User: The target is thioredoxin from Aeropyrum: MSLSYVKEGLAVLEDGRLIYITPEEFRQLLQGDAILAVYSKTCPHCHRDWPQLIQASKEVDVPIVMFIWGSLIGERELSAARLEMNKAGVEGTPTLVFYKEGRIVDKLVGATPWSLKVEKAREIYGGEGHHHHHH
The starting nanobody, numbered sequentially, is: QVQLVESGGGLVQAGGSLRLSCAASGFTFRNNFMYWYRQAPGKEREWVAAIFGGKGYIRYADSVKGRFTISRDNAKNTVYLQMNSLKPEDTAVYYCNVGMQDEDGNIIHYWGQGTQVTVSA

The two are predicted to dock like this:
Amino acid sequence: MSLSYVKEGLAVLEDGRLIYITPEEFRQLLQGDAILAVYSKTCPHCHRDWPQLIQASKEVDVPIVMFIWGSLIGERELSAARLEMNKAGVEGTPTLVFYKEGRIVDKLVGATPWSLKVEKAREIYGGEGHHHHHH
Amino acid sequence: QVQLVESGGGLVQAGGSLRLSCAASGFTFRNNFMYWYRQAPGKEREWVAAIFGGKGYIRYADSVKGRFTISRDNAKNTVYLQMNSLKPEDTAVYYCNVGMQDEDGNIIHYWGQGTQVTVSA
Repeated sequence: MSLSYVKEGLAVLEDGRLIYITPEEFRQLLQGDAILAVYSKTCPHCHRDWPQLIQASKEVDVPIVMFIWGSLIGERELSAARLEMNKAGVEGTPTLVFYKEGRIVDKLVGATPWSLKVEKAREIYGGEGHHHHHH
Repeated sequence: QVQLVESGGGLVQAGGSLRLSCAASGFTFRNNFMYWYRQAPGKEREWVAAIFGGKGYIRYADSVKGRFTISRDNAKNTVYLQMNSLKPEDTAVYYCNVGMQDEDGNIIHYWGQGTQVTVSA
């Protein structure tokens, strides 16, 4: 499904499907291992990147927790997402923020191939868990 | 018709263990969000544990981490809460909650009736 037809809000992206969630569920998911994905409906790079994110969602084992931003976004959703974006220093879209045990450990800024998204997730969340990766 | 039936509550001494069950009917576990909440007398209902989505991502409230374990058995349509090292502060009515995805991708939540857990000093 094209990003043009995707509803704005907070969601989990699981195997190419969106499951919309509350601000509380959003915060709960980010308290562990998770990838925050910040996308905007008005951003051309986000539209180009969308198929790459969908493909990556089929390969990663941690939740991809979405903030899908647009002009109709609710205040509670925006407030919850802005708190996390400020903590991570997110200044543009699309951006992936990698959480490990609730701590921000890395970012991928901009449109990137699905293989790079998956490779970074595997480096951070792989079985040994002691690989240091700095942005 | 979605139905949730909690069981396994009771009276136990501090340090003891209980296993709560929530038997679900009227749907098959798939991309469901499943929760345990609790409500102590005079307090607001609070989240305890969750198992999210089809892949089963697990999260706990800080007050129960390391003592409580959530799990599910899709063949039995049942979610469990194993409660170890129980404290008097864990005394509450425990509620099962299931979130079901509608056709727009939103989560609609259903509640069970609750099961009482009492932990004596």

Reply: Every structure and binding outcome here is computed rather than measured.

User: What do Asn31Phe, Tyr35Arg and Tyr57Gln do to the nanobody?

Reply: They give a predicted loss, with no reliable placement on the target. Originally, Asn31 rests against the target's Ile19, Tyr35 hydrogen-bonds to its Glu25, and Tyr57 covers its Val62 and Pro63. Glutamine may cover that nonpolar patch poorly.

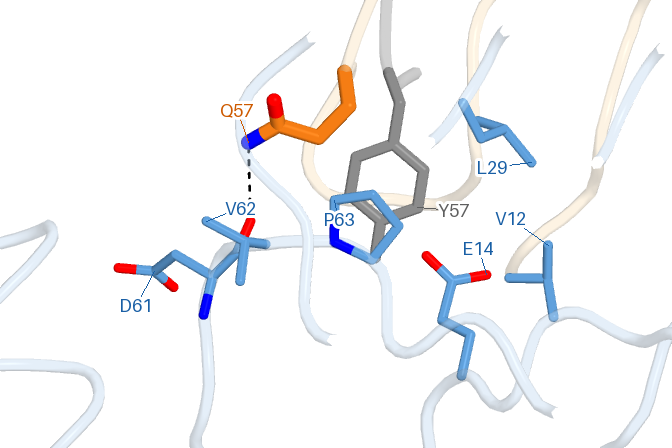
Tyr57Gln near the target's Val62 and Pro63, with the old side chain gray, the new orange and target residues blue. Here and below, any dashes link polar atoms that lie close in one sampled model; the description keeps to bonds found in a majority of the models.

User: From the start again, what about Phe33Pro, Gly105Lys and Asn106Tyr?

Reply: This variant is predicted to bind worse, and its position is uncertain. Proline removes the CDR1 ring lying against the target's Ile19, Ile21 and Glu25, a plausible cost, since the two CDR3 residues had no stable contacts.

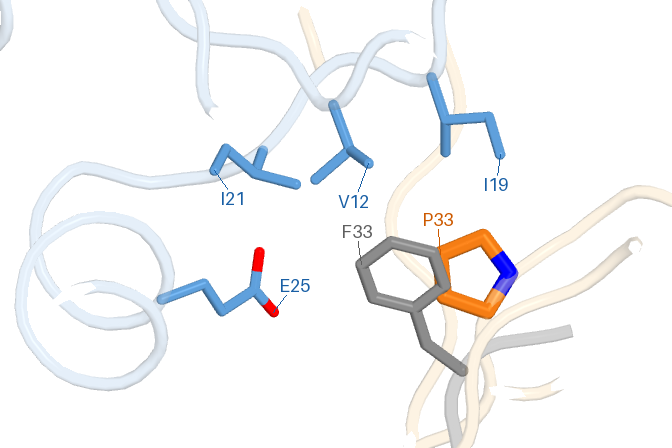
Phe33Pro beside the target's Ile19, Ile21 and Glu25.

User: And Gly54Leu, Tyr57Leu and Asn106Asp?

Reply: Another predicted loss, without a dependable model. In CDR2, Gly54's backbone hydrogen-bonds to the target's Glu14. Leucine might crowd that spot, while at 57 it offers less surface than tyrosine.

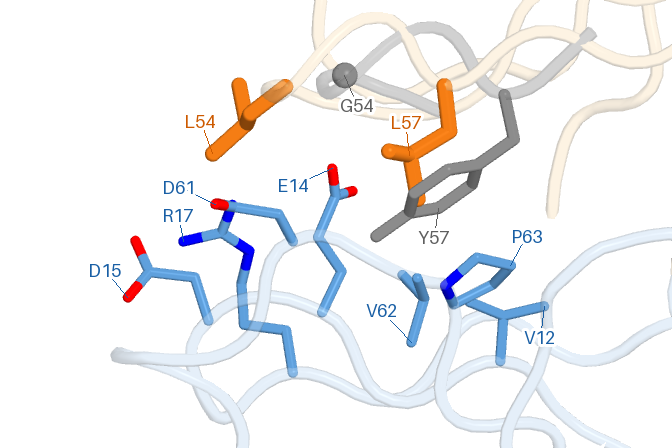
Tyr57Leu and Gly54Leu near the target's Glu14, Val62 and Pro63.

User: How do Gly53Tyr, Gly54Ser and Gly105Val fare?

Reply: Predicted binding is worse, and no clear arrangement emerges. Gly53 only grazes the target's Glu14, but a tyrosine may not fit there.

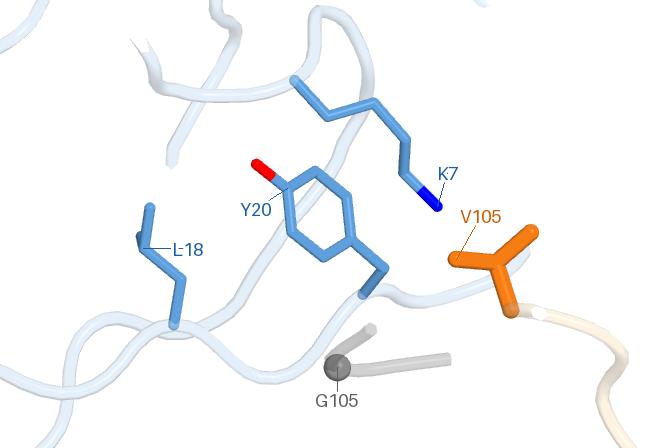
Gly105Val, overlaid on the earlier pose, near the target's Lys7 and Tyr20.

User: What about Phe33Tyr, Lys55Trp and Asp104Glu?

Reply: The predicted loss is large, with the docking unresolved. Lys55 forms a salt bridge with the target's Asp15 and hydrogen-bonds to its Glu14 and Val60 backbone. Tryptophan cannot supply that charge, though the other changes may contribute.

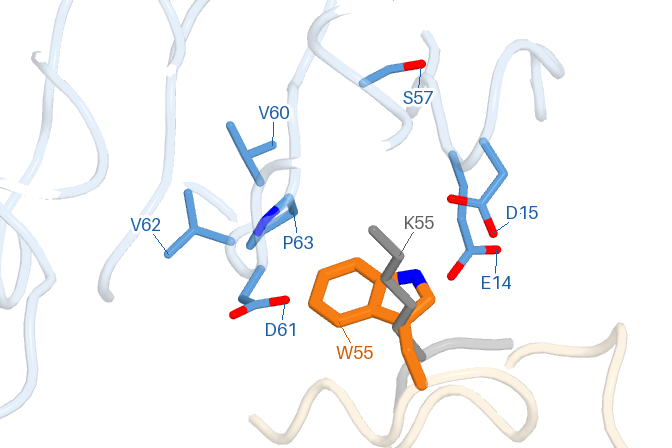
Lys55Trp, overlaid on the earlier pose, near the target's Glu14 and Asp15.

User: Suppose Phe33Tyr comes with Gly54Tyr and Tyr57Arg?

Reply: That is predicted to bind far worse, again without a trustworthy placement. It adds a hydroxyl near the target's isoleucines, bulk beside its Glu14 and charge at its Val62 and Pro63. Any could be responsible.

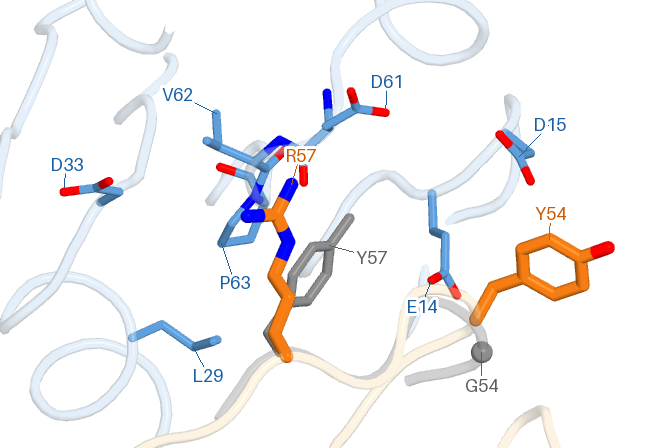
Tyr57Arg and Gly54Tyr, overlaid on the earlier pose, near the target's Glu14 and Pro63.

User: What about Lys55Gln, Tyr57His and Arg59Lys?

Reply: A large predicted loss follows, leaving new contacts unknown. Arg59 hydrogen-bonds to the target's backbone at Gln28, Leu29 and Asp33. Lysine keeps the charge but lacks arginine's broad fan of donors, and Gln55 cannot form a salt bridge.

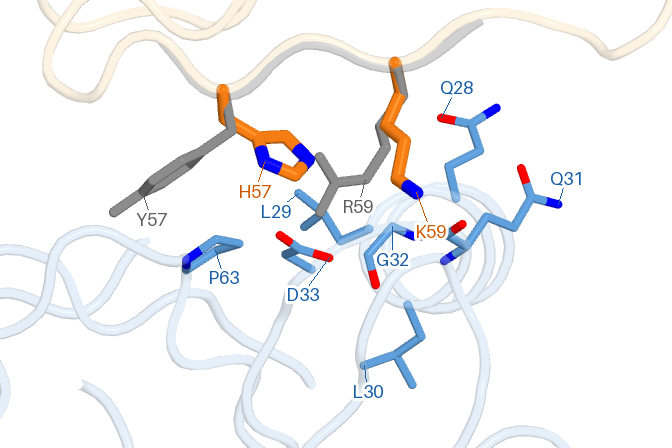
Arg59Lys and Tyr57His, overlaid on the earlier pose, near the target's Gln28, Leu29 and Pro63.

User: Still from the start, what do Gly54Ser and Gly99Arg do?

Reply: They bring a large predicted gain and become the running best. Gly99, in CDR3, had no lasting contact; arginine forms a salt bridge with the target's Glu25 and hydrogen-bonds to its Tyr20 backbone. Ser54 keeps the backbone bond to the target's Glu14 and adds another. Serine was also in a losing round, so arginine may matter more, but neither is isolated.

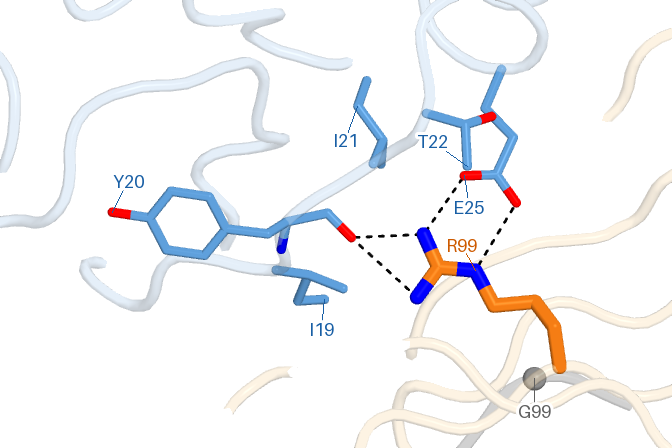
Gly99Arg beside the target's Tyr20 and Glu25.

User: On that design, what about Arg59Trp and Arg99Gly?

Reply: The pair is predicted to bind far worse and finds no convincing position. Both arginines go, presumably taking with them the Glu25 salt bridge and the bonds to two stretches of target backbone.

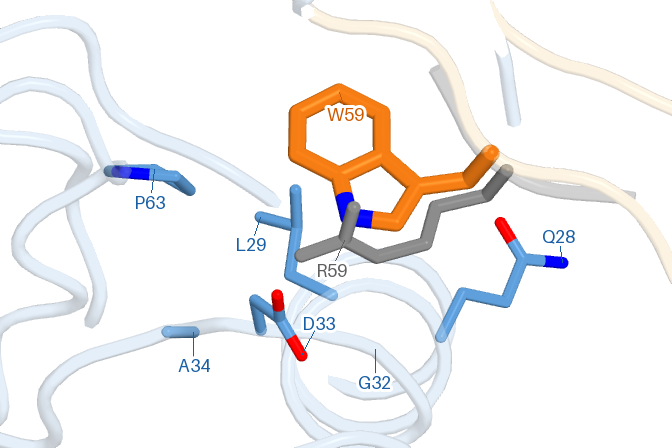
Arg59Trp near the target's Gln28, Leu29 and Asp33.

User: And Phe52Trp, Arg99Tyr and Gly105Pro?

Reply: The result is a large predicted loss, with an unsettled complex. Tyrosine lacks Arg99's charge for the target's Glu25, and tryptophan may be too big where Phe52 meets its Leu29.

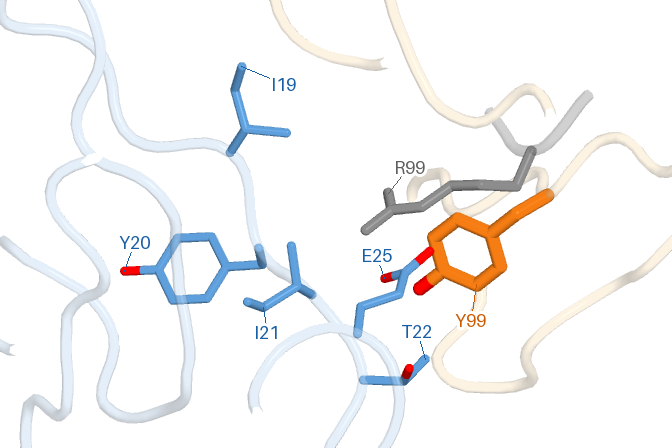
Arg99Tyr near the target's Tyr20 and Glu25.

User: What happens with Arg59Lys, Arg99Trp and Gln101Leu?

Reply: Predicted binding is far worse, with no credible arrangement. Gln101 only brushes the target's Tyr20, so replacing both arginines seems the likelier cause.

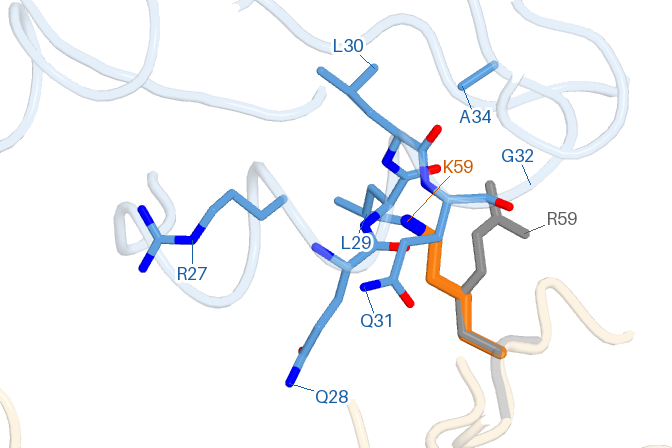
Arg59Lys, overlaid on the earlier pose, near the target's Gln28 and Leu29.

User: How about Tyr57Trp, Gly105Asp and Ile107Asp?

Reply: These are predicted to bind better, and all enter the running best. Trp57 still covers the target's Val62 and Pro63, but its larger ring also reaches Asp61 and hydrogen-bonds to Glu14. Asp105 turns a glancing contact with the target's Lys7 into a salt bridge, while residue 107 still only skims its Thr22. Arg99 settles against the target's Thr22 and Glu25, and Lys55 loses its Val60 bond.

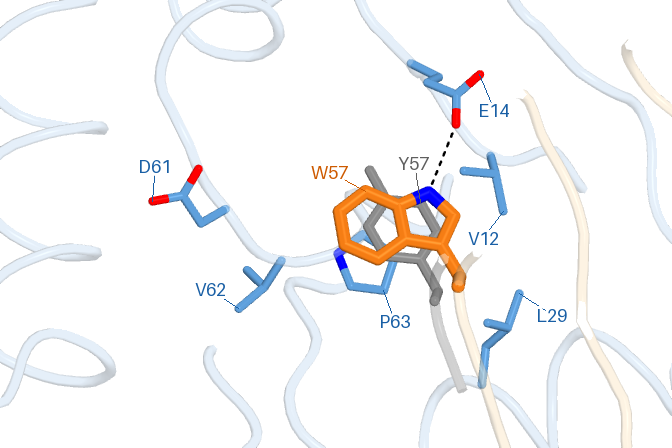
Tyr57Trp beside the target's Glu14, Asp61, Val62 and Pro63.

User: From there, what about Gly53Pro, Arg59Asn and Arg99Tyr?

Reply: They cause a large predicted loss, and the placement becomes unreliable. Asparagine is probably too short for Arg59's bonds, tyrosine gives up Arg99's salt bridge, and proline could distort CDR2.

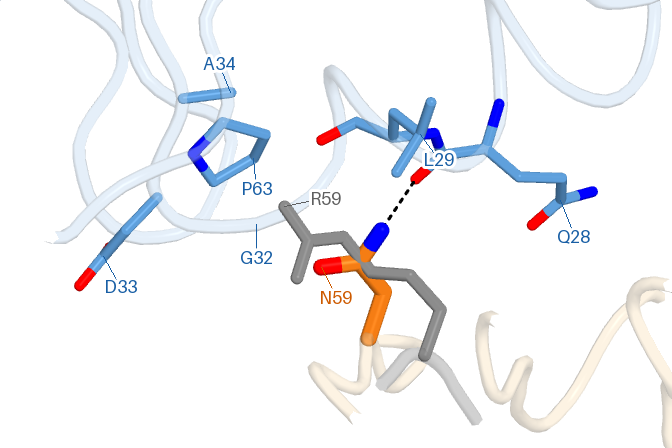
Arg59Asn near the target's Gln28, Leu29 and Asp33.

User: And Phe52Leu, Gly53Ala and Asp107Pro?

Reply: This round yields a predicted gain and a new running best. Leu52 keeps the target's Leu29 but releases Val12, which Ala53's methyl now meets. Pro107 lies against the target's Thr22. Tyr35 gains a hydrogen bond to the target's Gln28 and Trp57 reaches its Leu29, although Arg99 loses some packing. The smaller leucine may let its neighbours fit more closely.

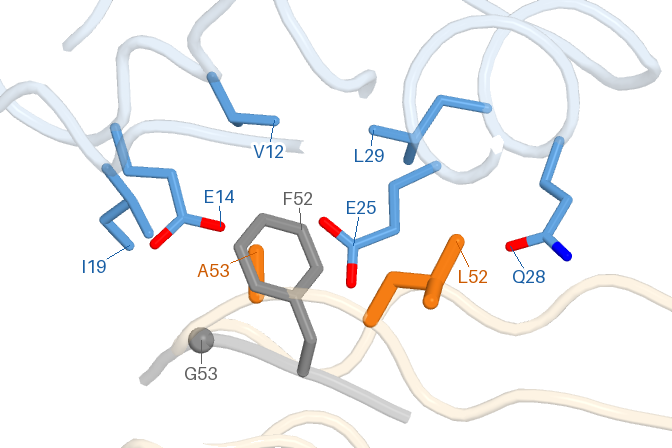
Phe52Leu and Gly53Ala near the target's Val12 and Leu29.

User: What if that design takes Leu52Phe, Ala53Gly and Asp105Gly?

Reply: It is predicted to bind far worse. Phe52 touches the target's Gln28 and Leu29, but the Val12 contact and Lys7 salt bridge vanish. Tyr35 loses its bond to the target's Gln28, and Trp57 its hold on Glu14 and Leu29. This supports the three replaced residues as a group.

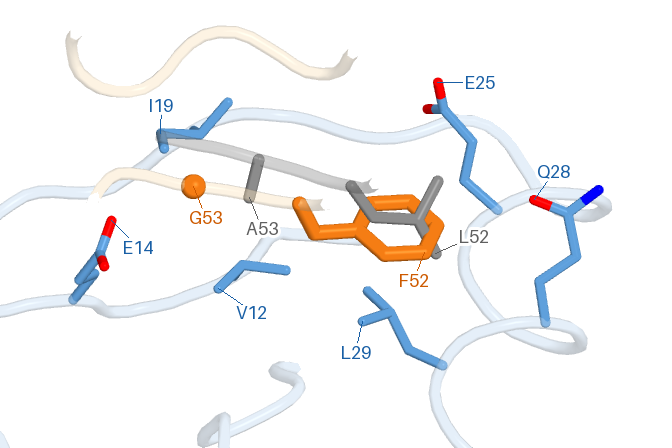
Leu52Phe and Ala53Gly near the target's Val12, Gln28 and Leu29.

User: What do Phe33Leu, Arg59Ile and Asp104Asn do?

Reply: The predicted loss is large, and the nanobody shifts. Leu33 keeps only the target's Ile19, dropping Ile21 and Glu25. Ile59 lies against the target's Glu25, Gln28 and Leu29 but cannot make arginine's hydrogen bonds, so packing seems a poor substitute. Residue 104 remains peripheral.

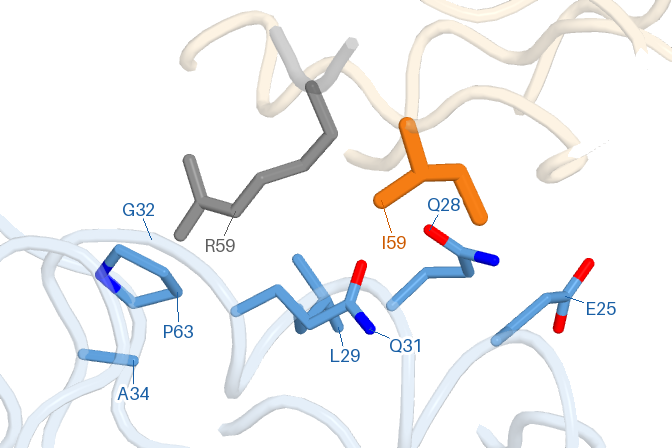
Arg59Ile near the target's Glu25, Gln28 and Leu29.

User: And Ala53Gly, Trp57Ile and Pro107Ile?

Reply: Together they are predicted to bind far worse. Gly53 gives up the target's Val12, and Ile57 retains only Pro63 from tryptophan's broad footprint. Ile107 trades the target's Thr22 for Tyr20 and Ile21, and Asp105's salt bridge breaks. New contacts elsewhere apparently do not compensate.

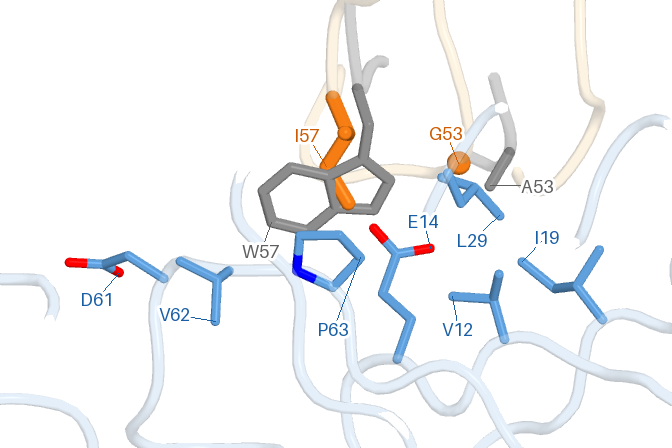
Trp57Ile and Ala53Gly near the target's Val12, Glu14 and Pro63.

User: Which design is best overall, and what does this target want?

Reply: The best carries Phe52Leu, Gly53Ala, Gly54Ser, Tyr57Trp, Gly99Arg, Gly105Asp and Ile107Pro. It is predicted to bind far better than the start, with a confidently modelled interface.

Its sequence is: QVQLVESGGGLVQAGGSLRLSCAASGFTFRNNFMYWYRQAPGKEREWVAAILASKGWIRYADSVKGRFTISRDNAKNTVYLQMNSLKPEDTAVYYCNVRMQDEDDNPIHYWGQGTQVTVSA

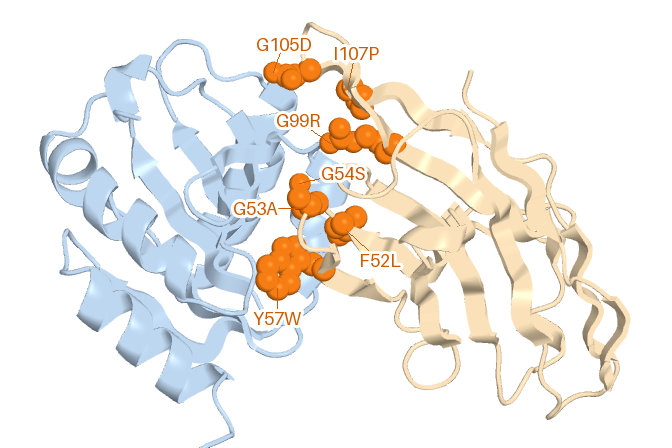
The final complex, target pale blue and binder pale orange, with side chains that differ from the start as orange spheres.

The predictions favor arginine at binder position 59, bonding to the target's backbone at Gln28, Leu29 and Asp33, and at 99, reaching its Glu25 and Tyr20. They also favor complementary charges, with Lys55 facing the target's Asp15 and Asp105 facing its Lys7.

Aromatic rings suit the broad patches: Phe33 over the target's Ile19 and Ile21, Tyr35 bonding to its Glu25 and Gln28, and Trp57 spanning its Glu14, Leu29 and Asp61 to Pro63. Compact residues suit the rest: Leu52, Ala53, Ser54 and Pro107, against the target's Leu29, Val12, Glu14 and Thr22 respectively.

The predictions argue against replacing either arginine, putting bulk at 53 or 54, or shrinking the rings at 33 and 57. Because changes always came in groups, each single-position preference remains an inference.